Researcher: A tryptophan sits in a loop of the target's site, close to an aspartate. The target is a DUF306 domain-containing protein from Paracoccaceae, and the binder is a nanobody.

Target sequence: MRYLALLAVLAATPLSAQNFDGIYRPAGPAGEGWNCQVVGADGGAIAIRGELFQAVGSTCRLTNPIQIRRMEGMLFNGACESEGTQENHRFFLMLTPDGVVALRGDGAVINLARCPS

Starting nanobody: EVQLAESGGGLVEPGGSLRLSCAASGRTSGIANMGWGRQAPGKQRELVATIFSNGITYYVDSVKGRFTISRDNAKNTVYLQMNSLKPEDTAVYYCNAFFFPRSGFPDSSWGQGTQVTVSS

The two are predicted to dock like this:
């Protein structure tokens, strides 16, 4: 048992820096009219940055990443805060050609399209 | 749960006007934006106009300059003023409310729809 192995695993899986980091809006009609400027605002943007999934009126810290074999997807534990309430959810994030699909363990889903640069 | 009730549809000649109304009731806390979609026969539903929680509006190109969305802040009611109507505007118009109640994942409600027919 070595701190090097644990540190390497934890340090080597900064999910947000490599795979999912970005500024997004809801894909399809739900994202029409979003300005991609104000993270966390309705009609603004949704962001994945580091461990943070920042959406309208809520922020989730995604931890304990597990890579899914044979797909560009990862599982997480999500600790979420919204309107002063905390909830825990399992998250699955997967890269898509245009962004990210996010699913929660309760079946909630959002398709995210990358904001134009 | 949110209930949406549309009204104001009808038959109108090309160039005419209609005003649609949609009242939200039930669990209206957490509604982030409201809007209108429409579905013509044989086509997919499309968003037409949205009013975001900060009051900024969005319109699809085909209705810009002709349609105006507005919201009564006190009543969770949204309106669509439809001017210079064309036969291509014929559709069932659905009210829509979006909310982000659970960790930023969207939820939405749609009304039952109101028919708008633009015809000679």

How do they meet?

Modeller: Numbering each chain sequentially, that tryptophan is Trp34 and the aspartate is Asp42. The binder's CDR1 and CDR2 gather around Asp42, its Phe52 and Phe100 lie against Trp34, and its CDR3 reaches across a largely hydrophobic patch of strands. All structures and binding effects here are computed, not measured, and may be mistaken.

Researcher: The binder's Asn33, in CDR1, touches and hydrogen-bonds to the target's Asp42. Suppose we swap in Asn33→Ser. Would that be an upgrade for binding?

Modeller: Yes, a large predicted upgrade, and it becomes the running best. Ser33 only grazes Asp42, while in CDR3 Ser103 gains contact with the target's Arg104, and Pro106 with its Ala30. A smaller side chain may let the binder settle better, outweighing the lost hydrogen bond.

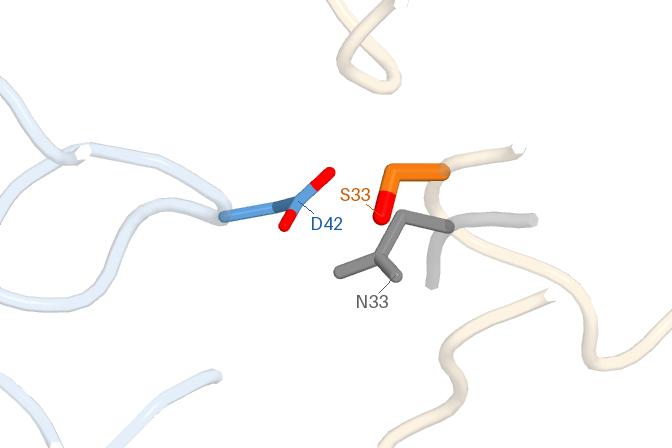
Asn33→Ser beside the target's Asp42, with the old side chain gray, the new one orange and target residues blue. The close-ups each come from a single predicted structure, whose polar contacts are dashed; some don't hold up in repeat predictions, and the text doesn't count them.

Researcher: In CDR3, Phe98 rests on the target's Ala30. Arg102 touches its Thr85, forms a salt bridge with Glu87 and has a backbone hydrogen bond to Ser58. With Phe98→Met and Arg102→Lys, is binding stronger or weaker?

Modeller: Stronger, by prediction, so both are carried forward. Met98 reaches Trp34 as well as Ala30, and Lys102 hydrogen-bonds to Ser82 and Thr85. The binder's framework also meets the target's Pro29 and Glu32. Flexible methionine may fit more easily, but neither edit can take the credit alone.

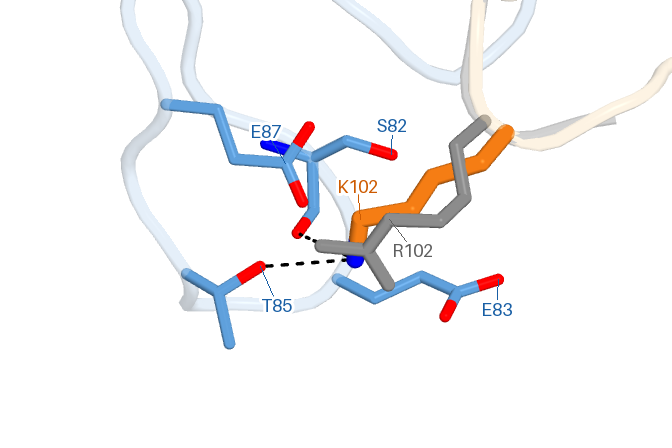
Arg102→Lys near the target's Ser82, Glu83, Thr85 and Glu87.

Researcher: The binder's Phe100 lies against the target's Trp34, Asp42 and Val56. Does Phe100→Gly make it stick better?

Modeller: No, predicted binding is much worse, with no reliable pose. Glycine probably leaves a hydrophobic gap and loosens CDR3.

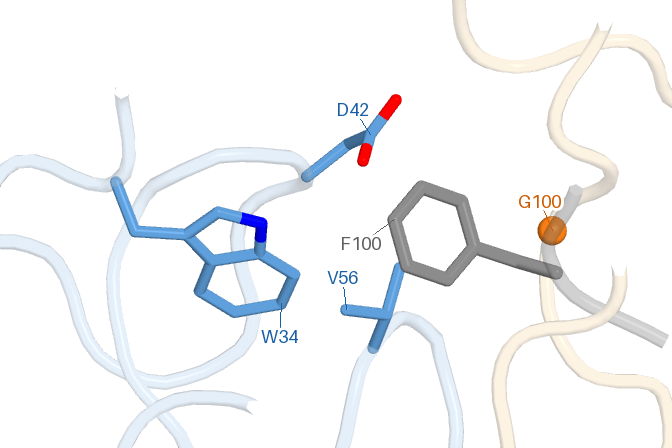
Phe100→Gly with the target's Trp34, Asp42 and Val56.

Researcher: In CDR2, Phe52 covers the target's Gly33, Trp34, Asp42 and Gly43, and Ser53 hydrogen-bonds to Asp42 through backbone and side chain. Is Phe52→Tyr with Ser53→Ala an upgrade?

Modeller: No, more of a sidegrade in the predictions, so neither is kept. Tyr52 preserves the packing and adds a hydrogen bond to the target's Gly33 backbone. Ala53 retains the backbone bond, and the binder's Ser33 picks up one to Asp42. Gains and losses may cancel.

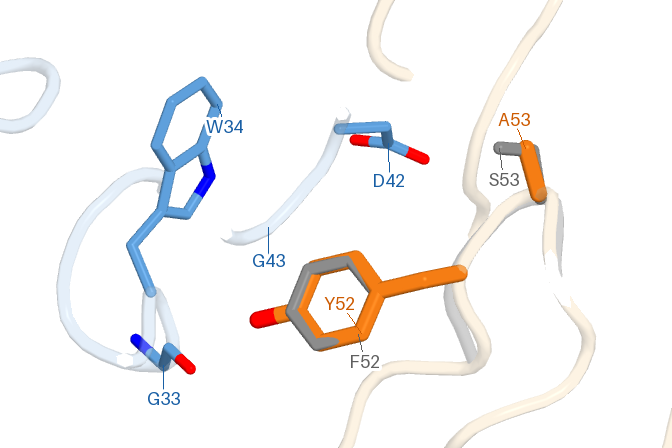
Phe52→Tyr and Ser53→Ala among the target's Gly33, Trp34, Asp42 and Gly43.

Researcher: In the running best, Ser33 just brushes the target's Asp42. Would swapping in Ser33→Lys upgrade binding?

Modeller: No, it is a steep predicted downgrade, and no convincing pose emerges. Opposite charges look attractive, but lysine is probably too long for this spot.

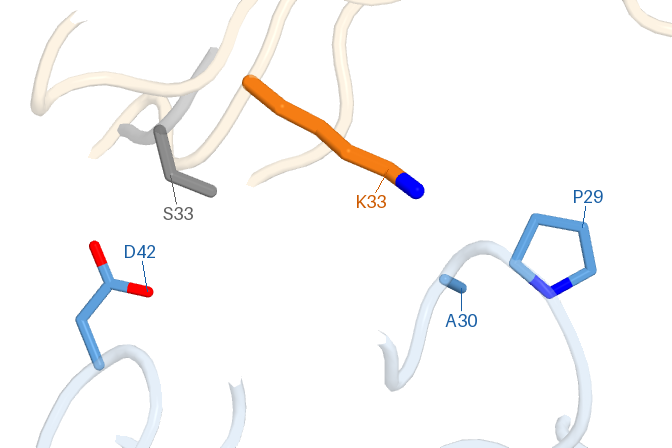
Ser33→Lys near the target's Pro29, Ala30 and Asp42.

Researcher: The binder's Ser108, late in CDR3, makes glancing contact with the target's Ala30. Stronger or weaker with Ser108→Arg?

Modeller: Much weaker, as modelled, and the placement becomes uncertain. So slight a contact explains little, though a bulky charged group may crowd the target's helix.

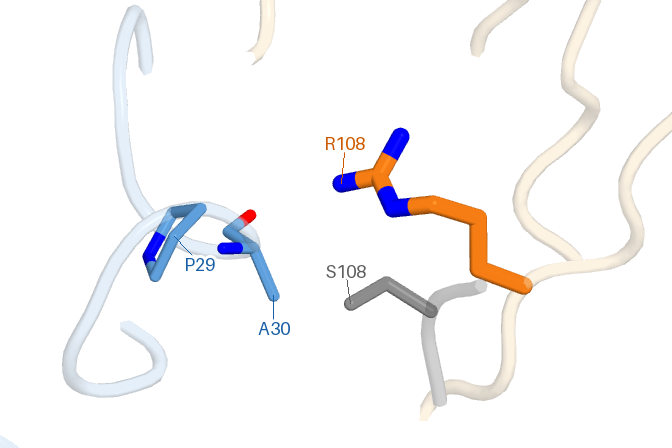
Ser108→Arg beside the target's Pro29 and Ala30.

Researcher: The binder's Ala32 and Ser33 both skim the target's Asp42. Do Ala32→Asp and Ser33→Thr improve its hold?

Modeller: No, they make computed binding far worse, without a dependable pose. Asp32 could repel Asp42, and threonine's extra methyl could crowd it; the pair doesn't separate those possibilities.

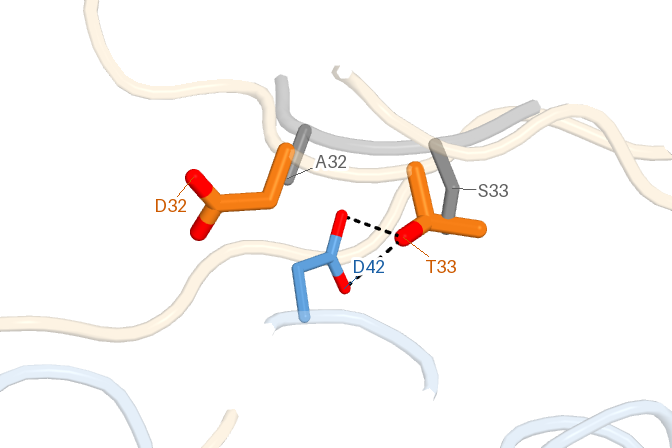
Ala32→Asp and Ser33→Thr next to the target's Asp42.

Researcher: Tyr58 in CDR2 leans on the target's Gly33, and Met98 on its Ala30 and Trp34. Is Tyr58→Ala with Met98→Phe an upgrade?

Modeller: No, a major predicted downgrade, with no trustworthy pose. Earlier designs dock with Phe98, so losing the tyrosine ring is the likelier cause, although both changed together.

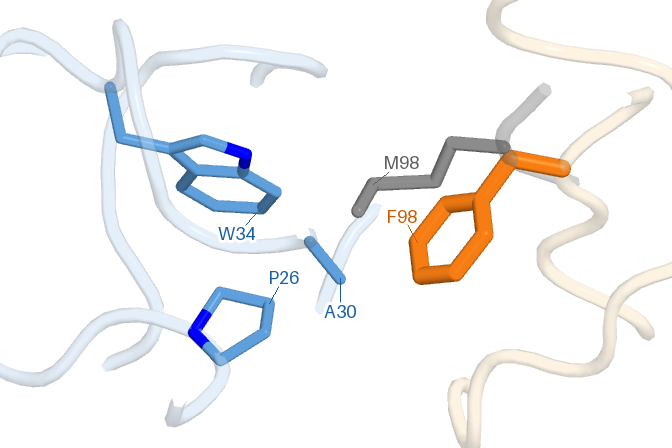
Met98→Phe with the target's Pro26, Ala30 and Trp34.

Researcher: Back to the binder's Phe100, against the target's Trp34, Asp42 and Val56. Suppose we put in Phe100→Ser. An upgrade?

Modeller: No, a large downgrade is expected, and the model cannot place the binder confidently. Serine is small and polar, so like glycine it presumably fails to cover Val56.

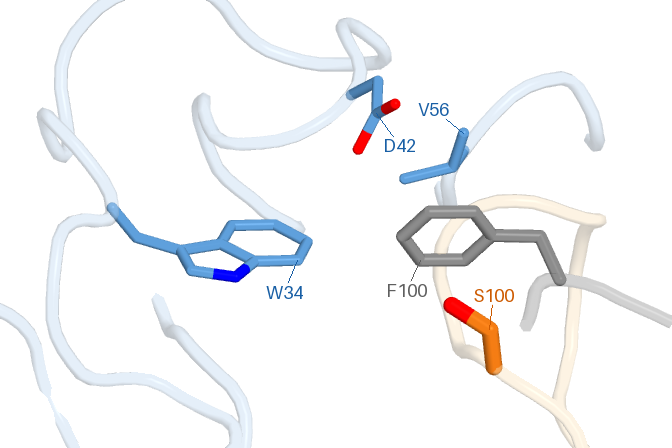
Phe100→Ser with the target's Trp34, Asp42 and Val56.

Researcher: Met98 touches the target's Ala30 and Trp34. The binder's Phe105 nestles among the target's Phe53, Phe91, Ala102, Arg104, Ala108, Val109 and Ile110. Which word fits Met98→Asp with Phe105→Tyr, stronger or weaker?

Modeller: Weaker, by a wide predicted margin, with no credible pose. Both edits put polar groups against mostly nonpolar surfaces, where shedding water is costly. Either could be responsible.

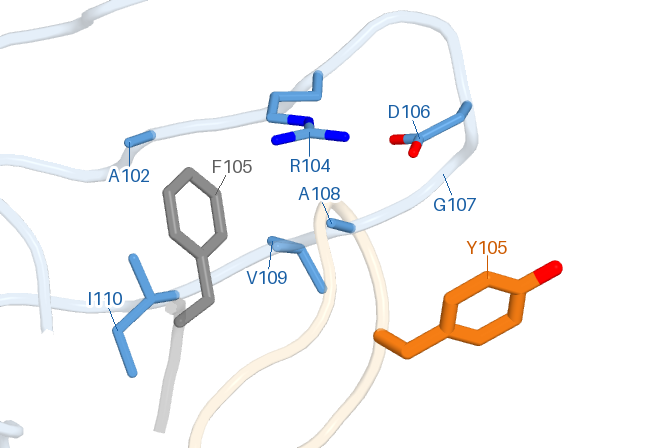
Phe105→Tyr, with the variant overlaid on the earlier pose, near the target's Ala102, Arg104, Ala108, Val109 and Ile110.

Researcher: With Ser33 at the edge of Asp42 and Phe105 in that hydrophobic pocket, do Ser33→Ala and Phe105→Trp help the binder stick?

Modeller: No, modelled binding is far worse. The binder docks differently: Ala33 has no stable contact, and Trp105 leaves the pocket to touch and hydrogen-bond to Asp42. The larger ring may not fit, though the alanine could contribute.

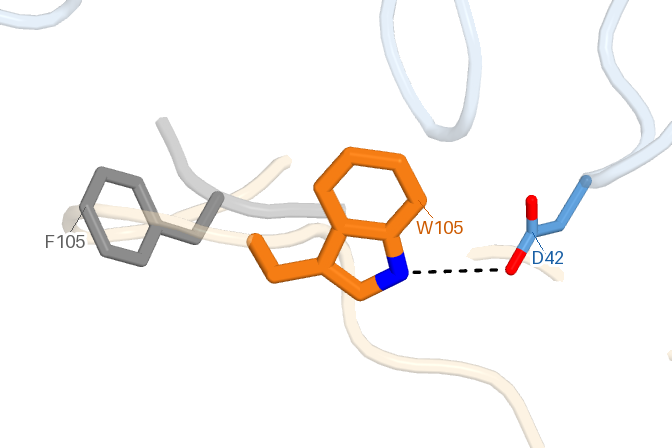
Phe105→Trp by the target's Asp42, with the earlier binder overlaid on the variant's pose.

Researcher: Phe100 still contacts the target's Trp34, Asp42 and Val56. Is Phe100→Val an upgrade?

Modeller: Yes, a predicted upgrade, and it joins the running best. Val100 touches only Val56, but the binder's Ala32 now rests on Asp42, Met98 on Pro26 and Phe105 on Ala55. Valine seems to supply the hydrophobic bulk that glycine and serine lack, while leaving its neighbours more room than phenylalanine does.

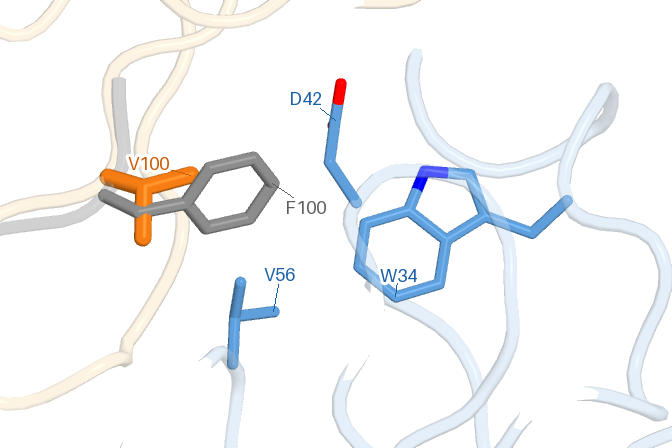
Phe100→Val with the target's Trp34, Asp42 and Val56.

Researcher: The binder's Tyr58 sits on the target's Gly33. Would Tyr58→Ser by itself be an upgrade?

Modeller: No, a severe downgrade in the predictions. Ser58 still touches Gly33, but Ser53 loses its backbone bond to Asp42 and Met98 loses Pro26. The ring may brace the wider interface, which would also fit the variant carrying Ala58.

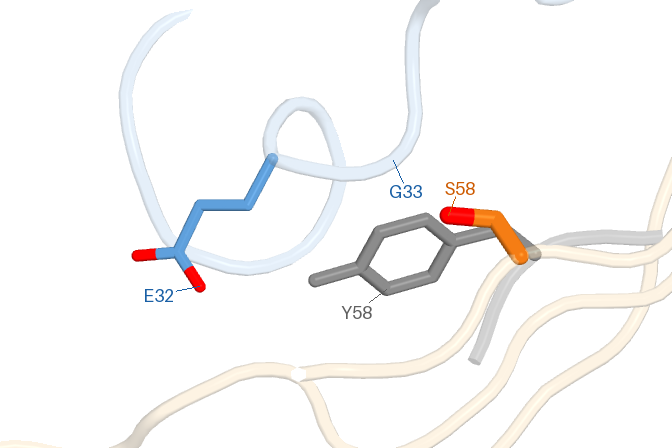
Tyr58→Ser beside the target's Glu32 and Gly33.

Researcher: Pro106 in CDR3 now tucks against the target's Pro26, Trp34, Ile46, Val56 and Ile110. Does Pro106→Leu come out stronger or weaker?

Modeller: Far weaker, according to the model. Leu106 loses Ile46 and Val56, and the binder's Leu47 loses its backbone bond to Glu32, despite some gains at Ser53 and Ser103. Proline's compact, rigid ring probably shapes the loop in a way that hydrophobicity alone cannot.

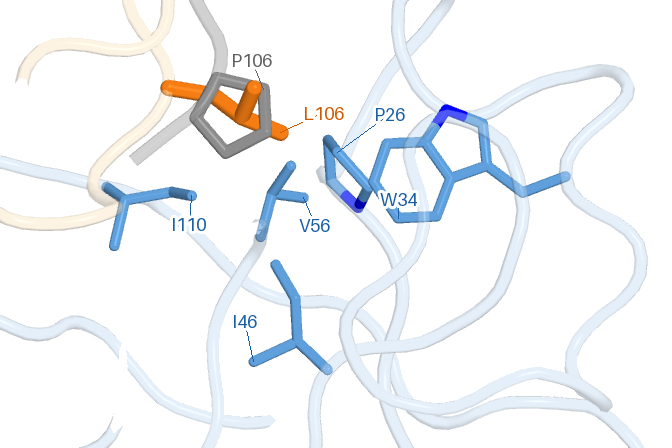
Pro106→Leu among the target's Pro26, Trp34, Ile46, Val56 and Ile110.

Researcher: Ser33 hardly reaches Asp42, while Phe52 spans the target's Gly33, Trp34, Asp42 and Gly43. Do Ser33→Arg and Phe52→Val improve binding?

Modeller: No, predicted binding falls sharply. Arg33 makes a salt bridge with Asp42 and a hydrogen bond to the Glu32 backbone, but Val52 only skims Asp42, and Ser53's hydrogen bonds disappear. The salt bridge apparently cannot offset the lost ring, crowding by arginine, or both.

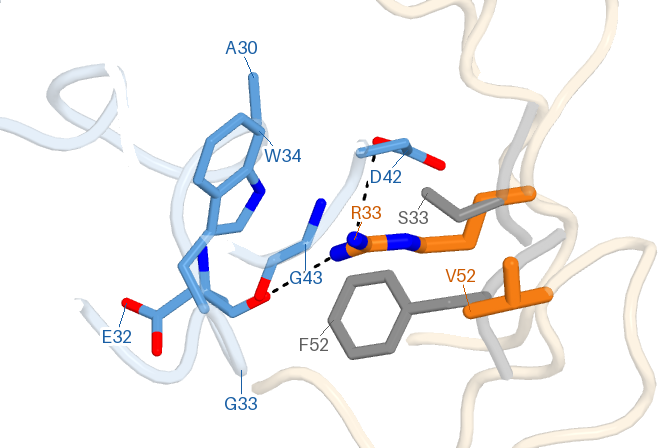
Ser33→Arg and Phe52→Val near the target's Glu32, Gly33, Trp34, Asp42 and Gly43.

Researcher: Gly104 in CDR3 shares a backbone-to-backbone hydrogen bond with the target's Val56. Is Gly104→Tyr an upgrade?

Modeller: No, a large computed downgrade. The pose shifts, Tyr104 merely grazes the target's Arg104, and Lys102 loses both Ser82 and the salt bridge it has with Glu87 in the running best. Glycine likely allows a close backbone approach that the ring obstructs.

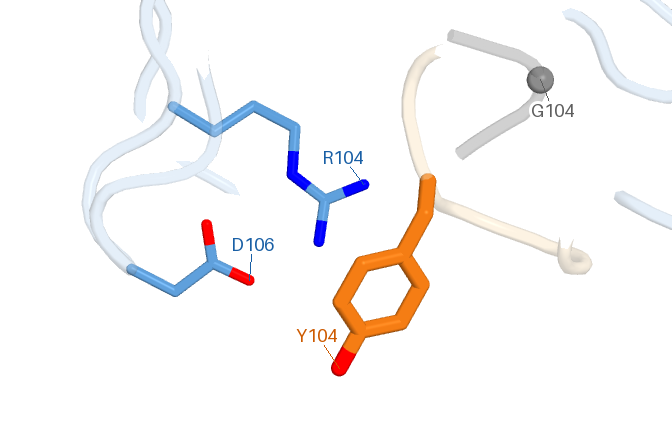
Gly104→Tyr near the target's Arg104 and Asp106, with the earlier binder overlaid on the variant's pose.

Researcher: Which design is best overall?

Modeller: The one carrying Asn33→Ser, Phe98→Met, Phe100→Val and Arg102→Lys. It is predicted to bind far better than the start, with a confidently modelled interface.

Final sequence: EVQLAESGGGLVEPGGSLRLSCAASGRTSGIASMGWGRQAPGKQRELVATIFSNGITYYVDSVKGRFTISRDNAKNTVYLQMNSLKPEDTAVYYCNAMFVPKSGFPDSSWGQGTQVTVSS

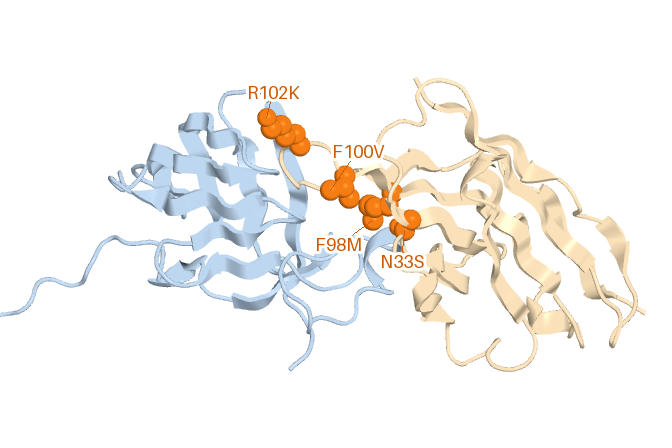
The whole final complex, with the target pale blue, the binder pale orange and side chains that differ from the start as orange spheres.

Researcher: What does this target want from a binder?

Modeller: The predictions favor a closely fitted, hydrophobic CDR3. The binder's Phe105 fills the pocket by the target's Phe53, Phe91 and Ile110, Pro106 sits against Trp34 and Ile46, and Gly104 brings the backbone up to Val56. Position 100 does best with compact, nonpolar valine. Met98 over Pro26 and Ala30, and Lys102 near Ser82 and Glu87, are favored as a pair.

Around the target's Trp34 and Asp42, the predictions favor aromatic rings at binder positions 52 and 58, a backbone hydrogen bond from 53 and a small serine at 33. They argue against long positive side chains at 33, even with an aspartate nearby, and against glycine or serine at 100, leucine at 106 and bulk at 104 or 108. Acids at 32 or 98 and larger rings at 105 also look unfavorable, though those appear only alongside other edits.